The surface in question lies on a bacterial UspA domain-containing protein, where a helix runs alongside a β-strand that leads into a loop. It offers a mix of acidic, polar and greasy side chains, and the binder that covers it here is a 122-residue nanobody.

The target's sequence: MNIVVAYRKSHLHTKLLEEAIKQARTSEGTIHLITSLPGGPRQSVEELDESQNALDEAVQIVEKENIPCEAHLLVRGQSSGEDIVQFAQEHDAGLIIIGVEKKSKVGKFIMGSTAQHVVLQADCPVFTVK

The starting nanobody: QVQLVESGGGSVQPGESLRLSCQASGRSISGDIMAWYRQAPGKQRELVARIDSGGITTYGDSAWGRFTISRDNTRNTVYLQMTSLNVEDTAVYYCNGQSINLERGLDITIYWGRGTQVTVSS

Predicted starting complex, target first:
């Protein structure tokens, strides 16, 4: 089973990787870590480098658990939600794992536009990590 | 999906040479950027050598003048010739590939081998 992880370095990155590893073990799956960037003339070289470094670090964590892993940096000129869904379709993903950050207003949980797009448009189960 | 398998690692004495091989399967790697990285215990993984699809090479500081990366696209294989080895070269050596696809903008796929141990000890 192909597991797609919408990855970036954040306070959730440990939980994202832990859940991905857990799911890959139970399914004997392959982890695809993806980072989507907007690109275009405003795309900084520093942001590309930082994203690639973060992906490399995450791959090392997954490899230590003896789980097959690839990293993907996508600069396709579309939204991150579109990139995630399209990538999952292209790889016949059986699961998408995505972080959802709290927007703390009386403890209510608010889903950003990327997560909303993925939940509504994905063809496979979506596992949210908060 | 490319799978990389490294071989040629082992134990050697200081001053000796080793040649590492990285065999790729699943598809041709002739269009990819290939590299060797290494990781010593307790250290971060570092670039040793890189070779692009046209054969242009780049070397990390630790490898300069002692190591040579090469590729044989007909055998789908990448090599690292290591000479004048010393104790500080003791590490796991990883083969790495990077595929760039421009059909939909820019897609960079990064994939790794599982590594081969090189131990340099007297």
């Amino acid at each position: 089973m192909n597991i797609v992880v919408a990855y970036r370095k954040s306070h959730l990155h440990t939980k994202l990787l832990e859940e991905a590893i857990k799911q890959a073990r139970t399914s004997e799956g392959t982890i695809h870590l993806i980072t989507s960037l907007p690109g275009g003339p405003r795309q900084s070289v520093e942001e590309l480098d930082e994203s690639q470094n973060a992906l490399d670090e995450a791959v090392q964590i997954v490899e230590k658990e003896n789980i097959p892993c690839e990293a993907h940096l996508l600069v396709r000129g579309q939204s991150s939600g579109e990139d995630i869904v399209q990538f999952a379709q292209e790889h016949d993903a059986g699961l998408i794992i995505i972080g959802v950050e709290k927007k703390s207003k009386v403890g209510k949980f608010i889903m950003g536009s990327t997560a909303q797009h993925v939940v509504l448009q994905a063809d496979c189960p979506v596992f949210t990590v908060k | 999906q490319v799978q990389l398998v490294e071989s040629g690692g082992g134990s050697v004495q200081p001053g000796e040479s080793l040649r590492l091989s990285c065999q790729a399967s699943g598809r041709s790697i002739s269009g990819d950027i290939m590299a060797w990285y290494r990781q010593a215990p307790g250290k971060q993984r570092e670039l040793v050598a890189r070779i692009d699809s046209g054969g242009i090479t780049t070397y990390g500081d630790s490898a300069w003048g002692r190591f040579t990366i090469s590729r044989d696209n007909t055998r789908n294989t990448v090599y690292l010739q290591m000479t004048s080895l010393n104790v500080e070269d003791t590490a796991v050596y990883y083969c790495n590939g990077q595929s760039i696809n421009l059909e939909r903008g820019l897609d960079i796929t990064i994939y790794w081998g599982r590594g081969t141990q090189v131990t340099v000890s007297s």

Every structure and every change in binding below is a computed prediction, with nothing measured. Residues are numbered sequentially along each chain, not by an antibody scheme. Each candidate is built on the running best and compared with it. At first that is the starting nanobody, which cannot be placed on the target with confidence.

The first candidate carries Gly54Ala in the binder's CDR2, and its predicted affinity rises relative to the start. Ala54 makes no lasting contact with the target, so the interface does not explain the gain. Adding a methyl group restricts a flexible glycine backbone and may steady the loop, though that is only an inference. Ala54 is carried forward.

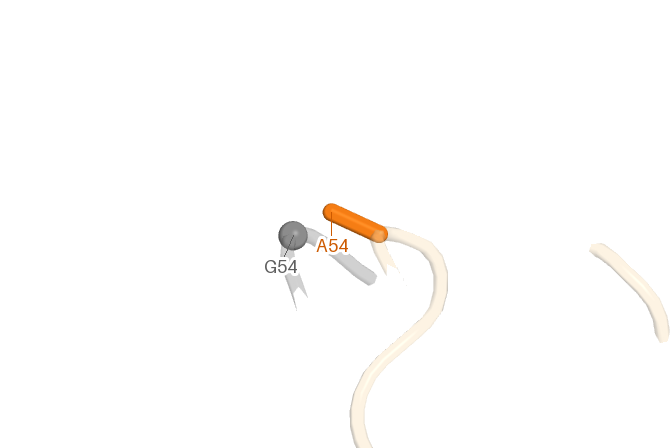
Gly54Ala, with no target residue near enough to draw; in the close-ups, old side chains are gray, new ones orange and target residues blue. Only one of the repeated predictions is pictured each time, with dashes for its possible hydrogen bonds; only those that persist from model to model count as bonds in the text.

Ile110Gly + Tyr111Leu, in CDR3, is predicted to weaken binding sharply. In the running best, Ile110 rests against the target's Gln52 and forms a backbone hydrogen bond with Ala71, while Tyr111 only grazes Glu70. After the swaps, the nanobody has no reliable placement. Glycine removes the packing side chain and loosens a backbone that pairs with the target's strand, which makes it the likelier culprit, but the two swaps are not tested apart. Neither is kept.

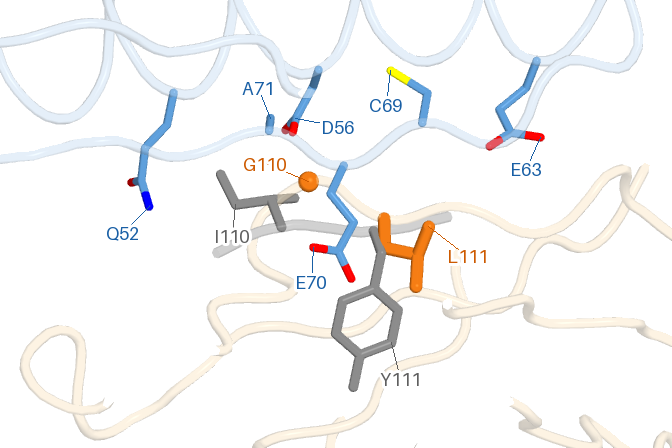
Ile110Gly + Tyr111Leu, laid onto the earlier design's pose, with target residues including Gln52, Glu70 and Ala71.

In silico, Gly31Asn + Met34Ile should raise affinity for the target. Both positions are in CDR1, and neither holds a steady contact before or after. Any benefit is presumably indirect, perhaps through the shape of the loop, and cannot be assigned to one swap. Both join Ala54 in the running best.

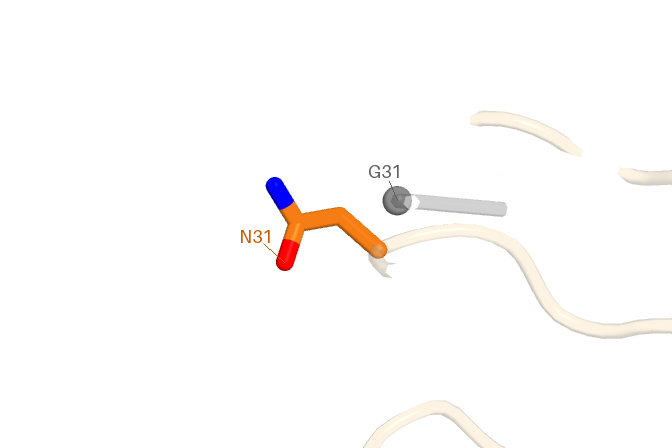
Gly31Asn, with no target residue close enough to be shown.

If Leu106Met + Ile108Lys is made, the nanobody is expected to bind much worse. These CDR3 residues lie along the target's strand. Leu106 packs against Val75, Ile108 packs against Leu73 and Gln52, and their backbones hydrogen-bond to Val75 and Leu73 respectively, as neighbors in a β-sheet do. The candidate has no dependable pose. A charged lysine seems a poor match for the greasy Leu73, although the more flexible methionine may share the blame. Both swaps are dropped.

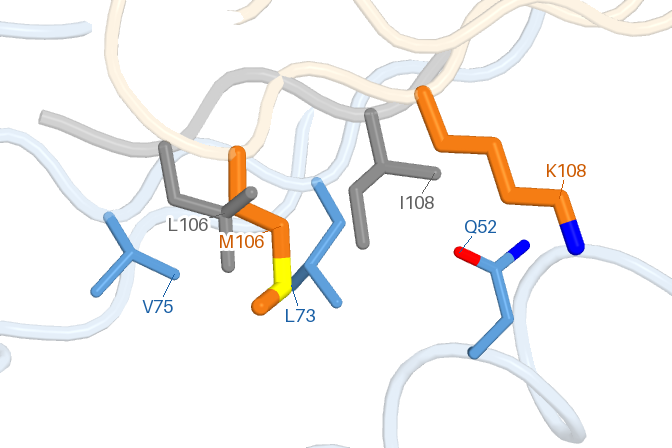
Ile108Lys + Leu106Met beside the target's Gln52, Leu73 and Val75.

With Arg104Asp installed, the nanobody is predicted to be a far inferior binder. Arg104, in CDR3, forms a salt bridge with the target's Glu90 and lies against Arg76, despite their shared positive charge. An aspartate might look like a way to turn that repulsion into attraction, yet the modelled complex becomes uncertain. The likely reading is that reaching Glu90 matters more than avoiding Arg76, and a short, negative side chain cannot make that bridge. Arg104 stays.

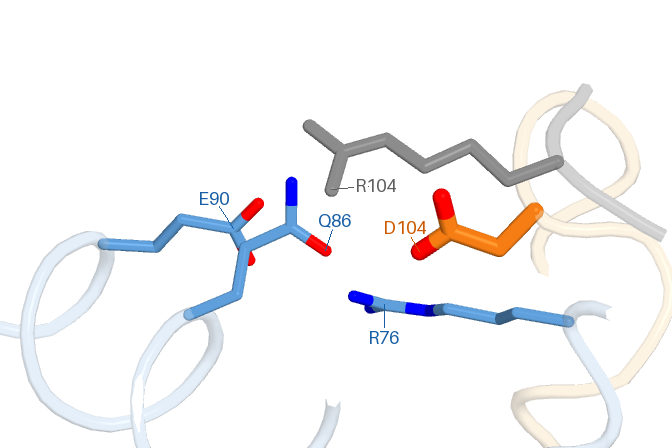
Arg104Asp, overlaid on the earlier design's pose, with the target's Arg76, Gln86 and Glu90.

The next candidate carries Arg104Ser + Gly105Asp, and its computed affinity falls far below the running best. Serine avoids the charge reversal, but it too gives up the bridge to Glu90 and the long side chain that lay against Arg76. Gly105, which only brushed the target's Val75, gains both bulk and charge. No trustworthy pose emerges, and either swap could be responsible, so the running best stands.

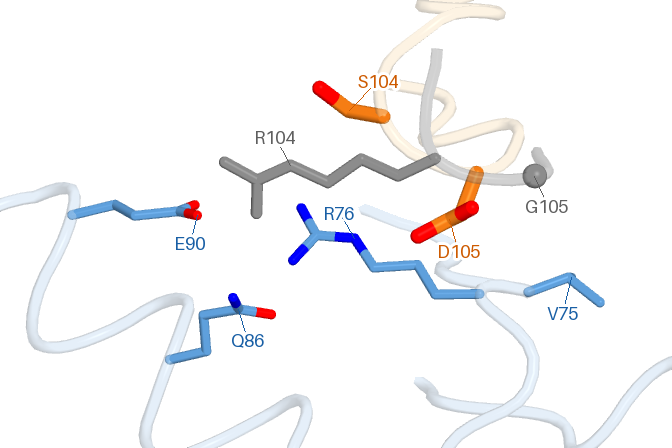
Arg104Ser + Gly105Asp, placed on the earlier design's pose, near the target's Val75, Arg76, Gln86 and Glu90.

Thr109Leu weakens predicted binding. Thr109 sits in the strand-pairing stretch of CDR3, where it packs against the target's Glu70 and His72 and hydrogen-bonds to His72. With leucine there, the nanobody cannot be placed confidently. Threonine has a hydroxyl suited to these polar neighbors and a β-branched shape that favors an extended backbone. Leucine has neither, which may explain the loss, and threonine is retained.

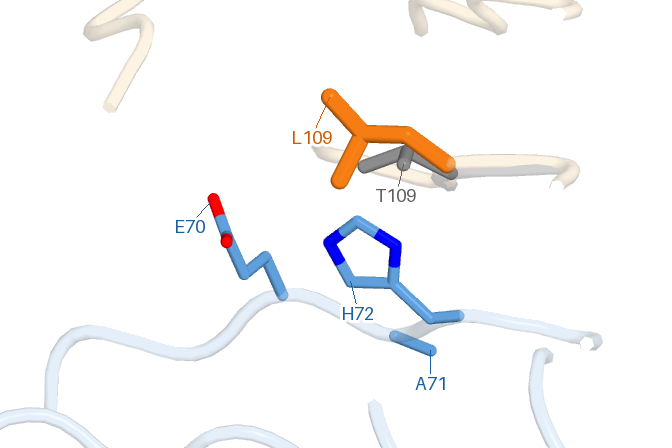
Thr109Leu next to the target's Glu70, Ala71 and His72.

In silico, Ser53Gly + Gln98Arg should raise affinity substantially. Position 53, in CDR2, has no steady contact as either residue. At position 98 in CDR3, glutamine only skimmed the target's Gln52, whereas arginine hydrogen-bonds to it and forms a salt bridge with Asp56. Elsewhere, the binder's Ile110 picks up packing against Gln52 and Leu55, and its framework residue Arg114 gains a salt bridge with Glu63.

A long, positive side chain suits this acidic helix, so the contacts point toward Arg98, though a contribution from Gly53 cannot be excluded. Both swaps enter the running best.

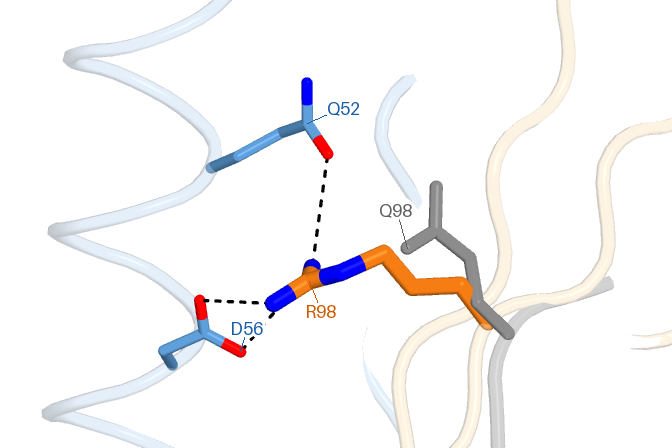
Gln98Arg with the target's Gln52 and Asp56.

If Gly105Tyr is made, the nanobody is predicted to bind far worse. Locally the swap looks attractive. Where glycine hardly met the target, tyrosine packs against Val75 and Arg76 and hydrogen-bonds to the backbone of Gly40. Farther along, however, the binder's Ile110 loses Leu55, and its Arg114 loses both the bridge to Glu63 and its packing against Asn66. Making room for a ring at one end of the interface seems to disturb the other, so Gly105 remains.

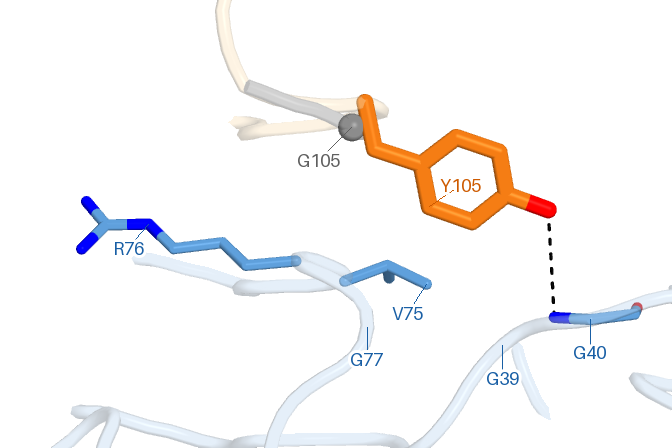
Gly105Tyr among target residues including Gly40, Val75 and Arg76.

With Asp107His + Ile108Tyr installed, the candidate is expected to prove a much poorer binder. Asp107 packs against the target's Leu74 and forms a salt bridge with Arg76. Histidine keeps Leu74 and adds packing and a hydrogen bond to His72, but gives up the bridge. Tyr108 preserves the packing and backbone bond to Leu73 and also reaches Gln52, while the binder's Arg114 loses its bridge to Glu63. The new contacts apparently do not repay the lost charge pairs, though the cost cannot be divided between the swaps. Both are discarded.

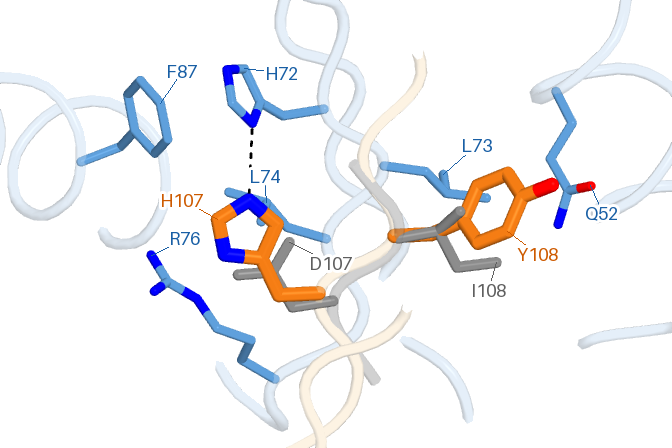
Ile108Tyr + Asp107His with target residues including Gln52, His72, Leu73, Leu74 and Arg76.

Another candidate carries Leu106Phe + Tyr111Arg, and its predicted affinity decreases relative to the running best. Phe106 keeps leucine's packing and backbone bond with the target's Val75. Arg111 packs against Glu70 and forms a salt bridge with it, where tyrosine made only glancing contact, and the binder's Arg104 adds packing against Glu90. These contacts do not account for the decline, and they are a reminder that an extra salt bridge guarantees nothing. The pair is not kept.

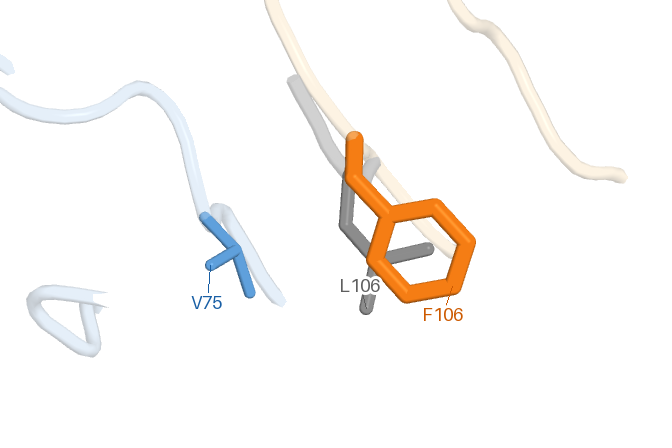
Leu106Phe beside the target's Val75.

Ser99Arg + Arg104Pro is computed to weaken binding severely. Position 99, in CDR3, makes no stable contact either way. Pro104 still touches the target's Arg76 and removes the repulsion there, but the bridge to Glu90 is gone. The binder's Ile110 gains packing against Asp56, and its Trp112 gains a hydrogen bond to that residue's backbone, without rescuing the candidate. Arg99 may play a part, but the result fits the other swaps at 104, all of which remove the positive charge that pairs with Glu90. The running best is unchanged.

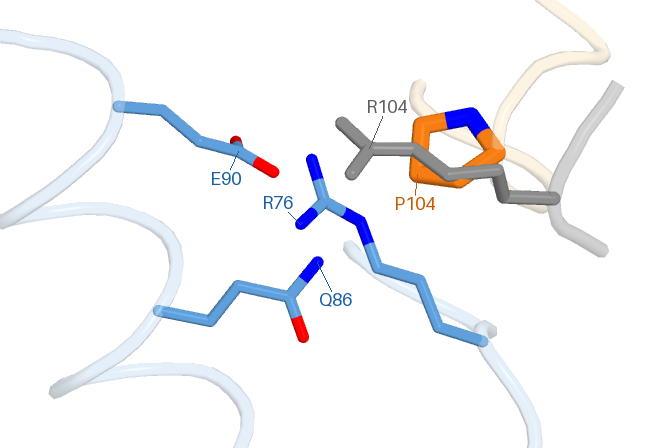
Arg104Pro near the target's Arg76, Gln86 and Glu90.

In silico, Asn96Tyr + Asp107Gly should lower affinity steeply. Asn96, at the base of CDR3, has only a light touch on the target's Asp56, while Asp107 holds Leu74 and Arg76. The candidate has no convincing placement. Glycine removes the salt bridge and adds flexibility to the paired strand, and the bulky tyrosine could cause trouble of its own. Neither swap goes forward.

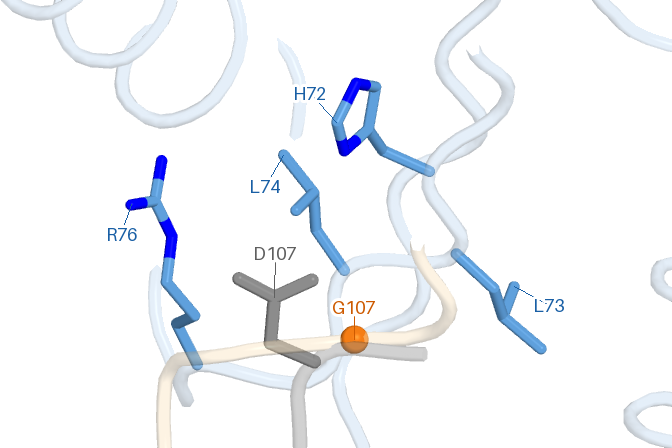
Asp107Gly with the target's His72, Leu73, Leu74 and Arg76.

If Asp107Pro + Thr109Ser is made, modelled binding gets much worse. Proline cannot form a salt bridge with the target's Arg76, and its ring fits poorly in a regular β-strand. Serine keeps a hydroxyl that might still reach His72, but lacks threonine's methyl group for packing against His72 and Glu70. The pose becomes unreliable, plausibly through either change, and both are set aside.

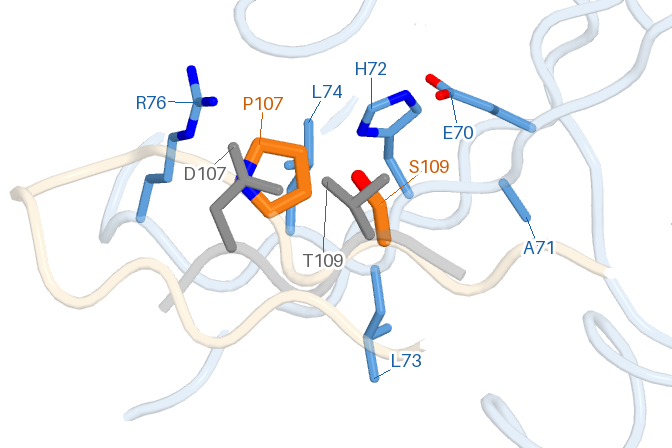
Asp107Pro + Thr109Ser, superimposed on the earlier design's pose, along the target's residues from Glu70 to Leu74 and Arg76.

With Arg98Asp + Tyr111Asn installed, the nanobody is predicted to be a markedly inferior binder. Arg98 had a hydrogen bond to the target's Gln52 and a salt bridge to Asp56, whereas Tyr111 scarcely reached Glu70. No clear pose survives. Aspartate would bring a negative charge toward Asp56, a plausible cause, but the loss of the tyrosine ring may matter too. The running best holds.

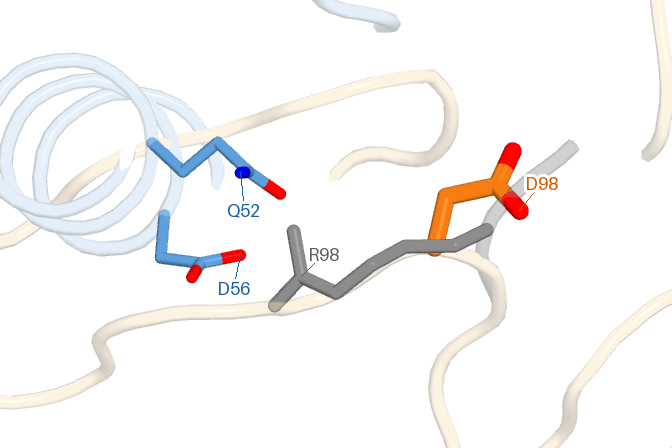
Arg98Asp, set onto the earlier design's pose, with the target's Gln52 and Asp56.

The best design overall combines Gly31Asn + Met34Ile + Ser53Gly + Gly54Ala + Gln98Arg. It has a confidently modelled interface and is predicted to bind far better than the start.

Its sequence: QVQLVESGGGSVQPGESLRLSCQASGRSISNDIIAWYRQAPGKQRELVARIDGAGITTYGDSAWGRFTISRDNTRNTVYLQMTSLNVEDTAVYYCNGRSINLERGLDITIYWGRGTQVTVSS

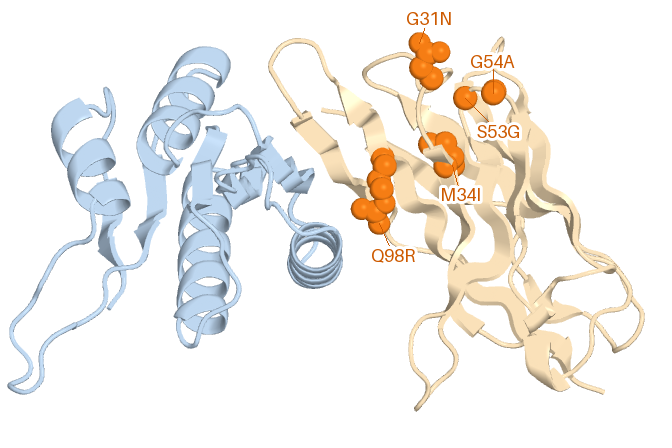
The whole final complex, with the target in pale blue, the binder in pale orange and the side chains that differ from the start as orange spheres.

Against this target, the predictions favor a CDR3 that lies alongside the exposed strand. The backbones of the binder's Leu106, Ile108 and Ile110 pair with the target's Val75, Leu73 and Ala71, while their aliphatic side chains cover Val75, Leu73, Gln52 and Leu55. Between them, the favored residues are an acid at 107 for Arg76 and a small, branched, polar threonine at 109 for His72 and Glu70.

Around that core, the models favor long, positive side chains facing the target's acids: Arg98 for Asp56, Arg104 for Glu90 and Arg114 for Glu63. The framework helps as well. The binder's Trp112 lies across Asp56, Val59 and Gln60 on the helix, its Arg45 meets Gln60, and its first two residues touch Glu70.

The predictions argue against an acid at 98, losing the arginine at 104, bulk at 105 and leucine at 109. Candidates that put glycine, proline, lysine or aromatic rings into the stretch from 106 to 110 also fare worse, as do those replacing Tyr111, although these swaps always come in pairs. Small changes in CDR1 and CDR2 can be favored without touching the target, while a new contact is worth little if it costs established ones elsewhere.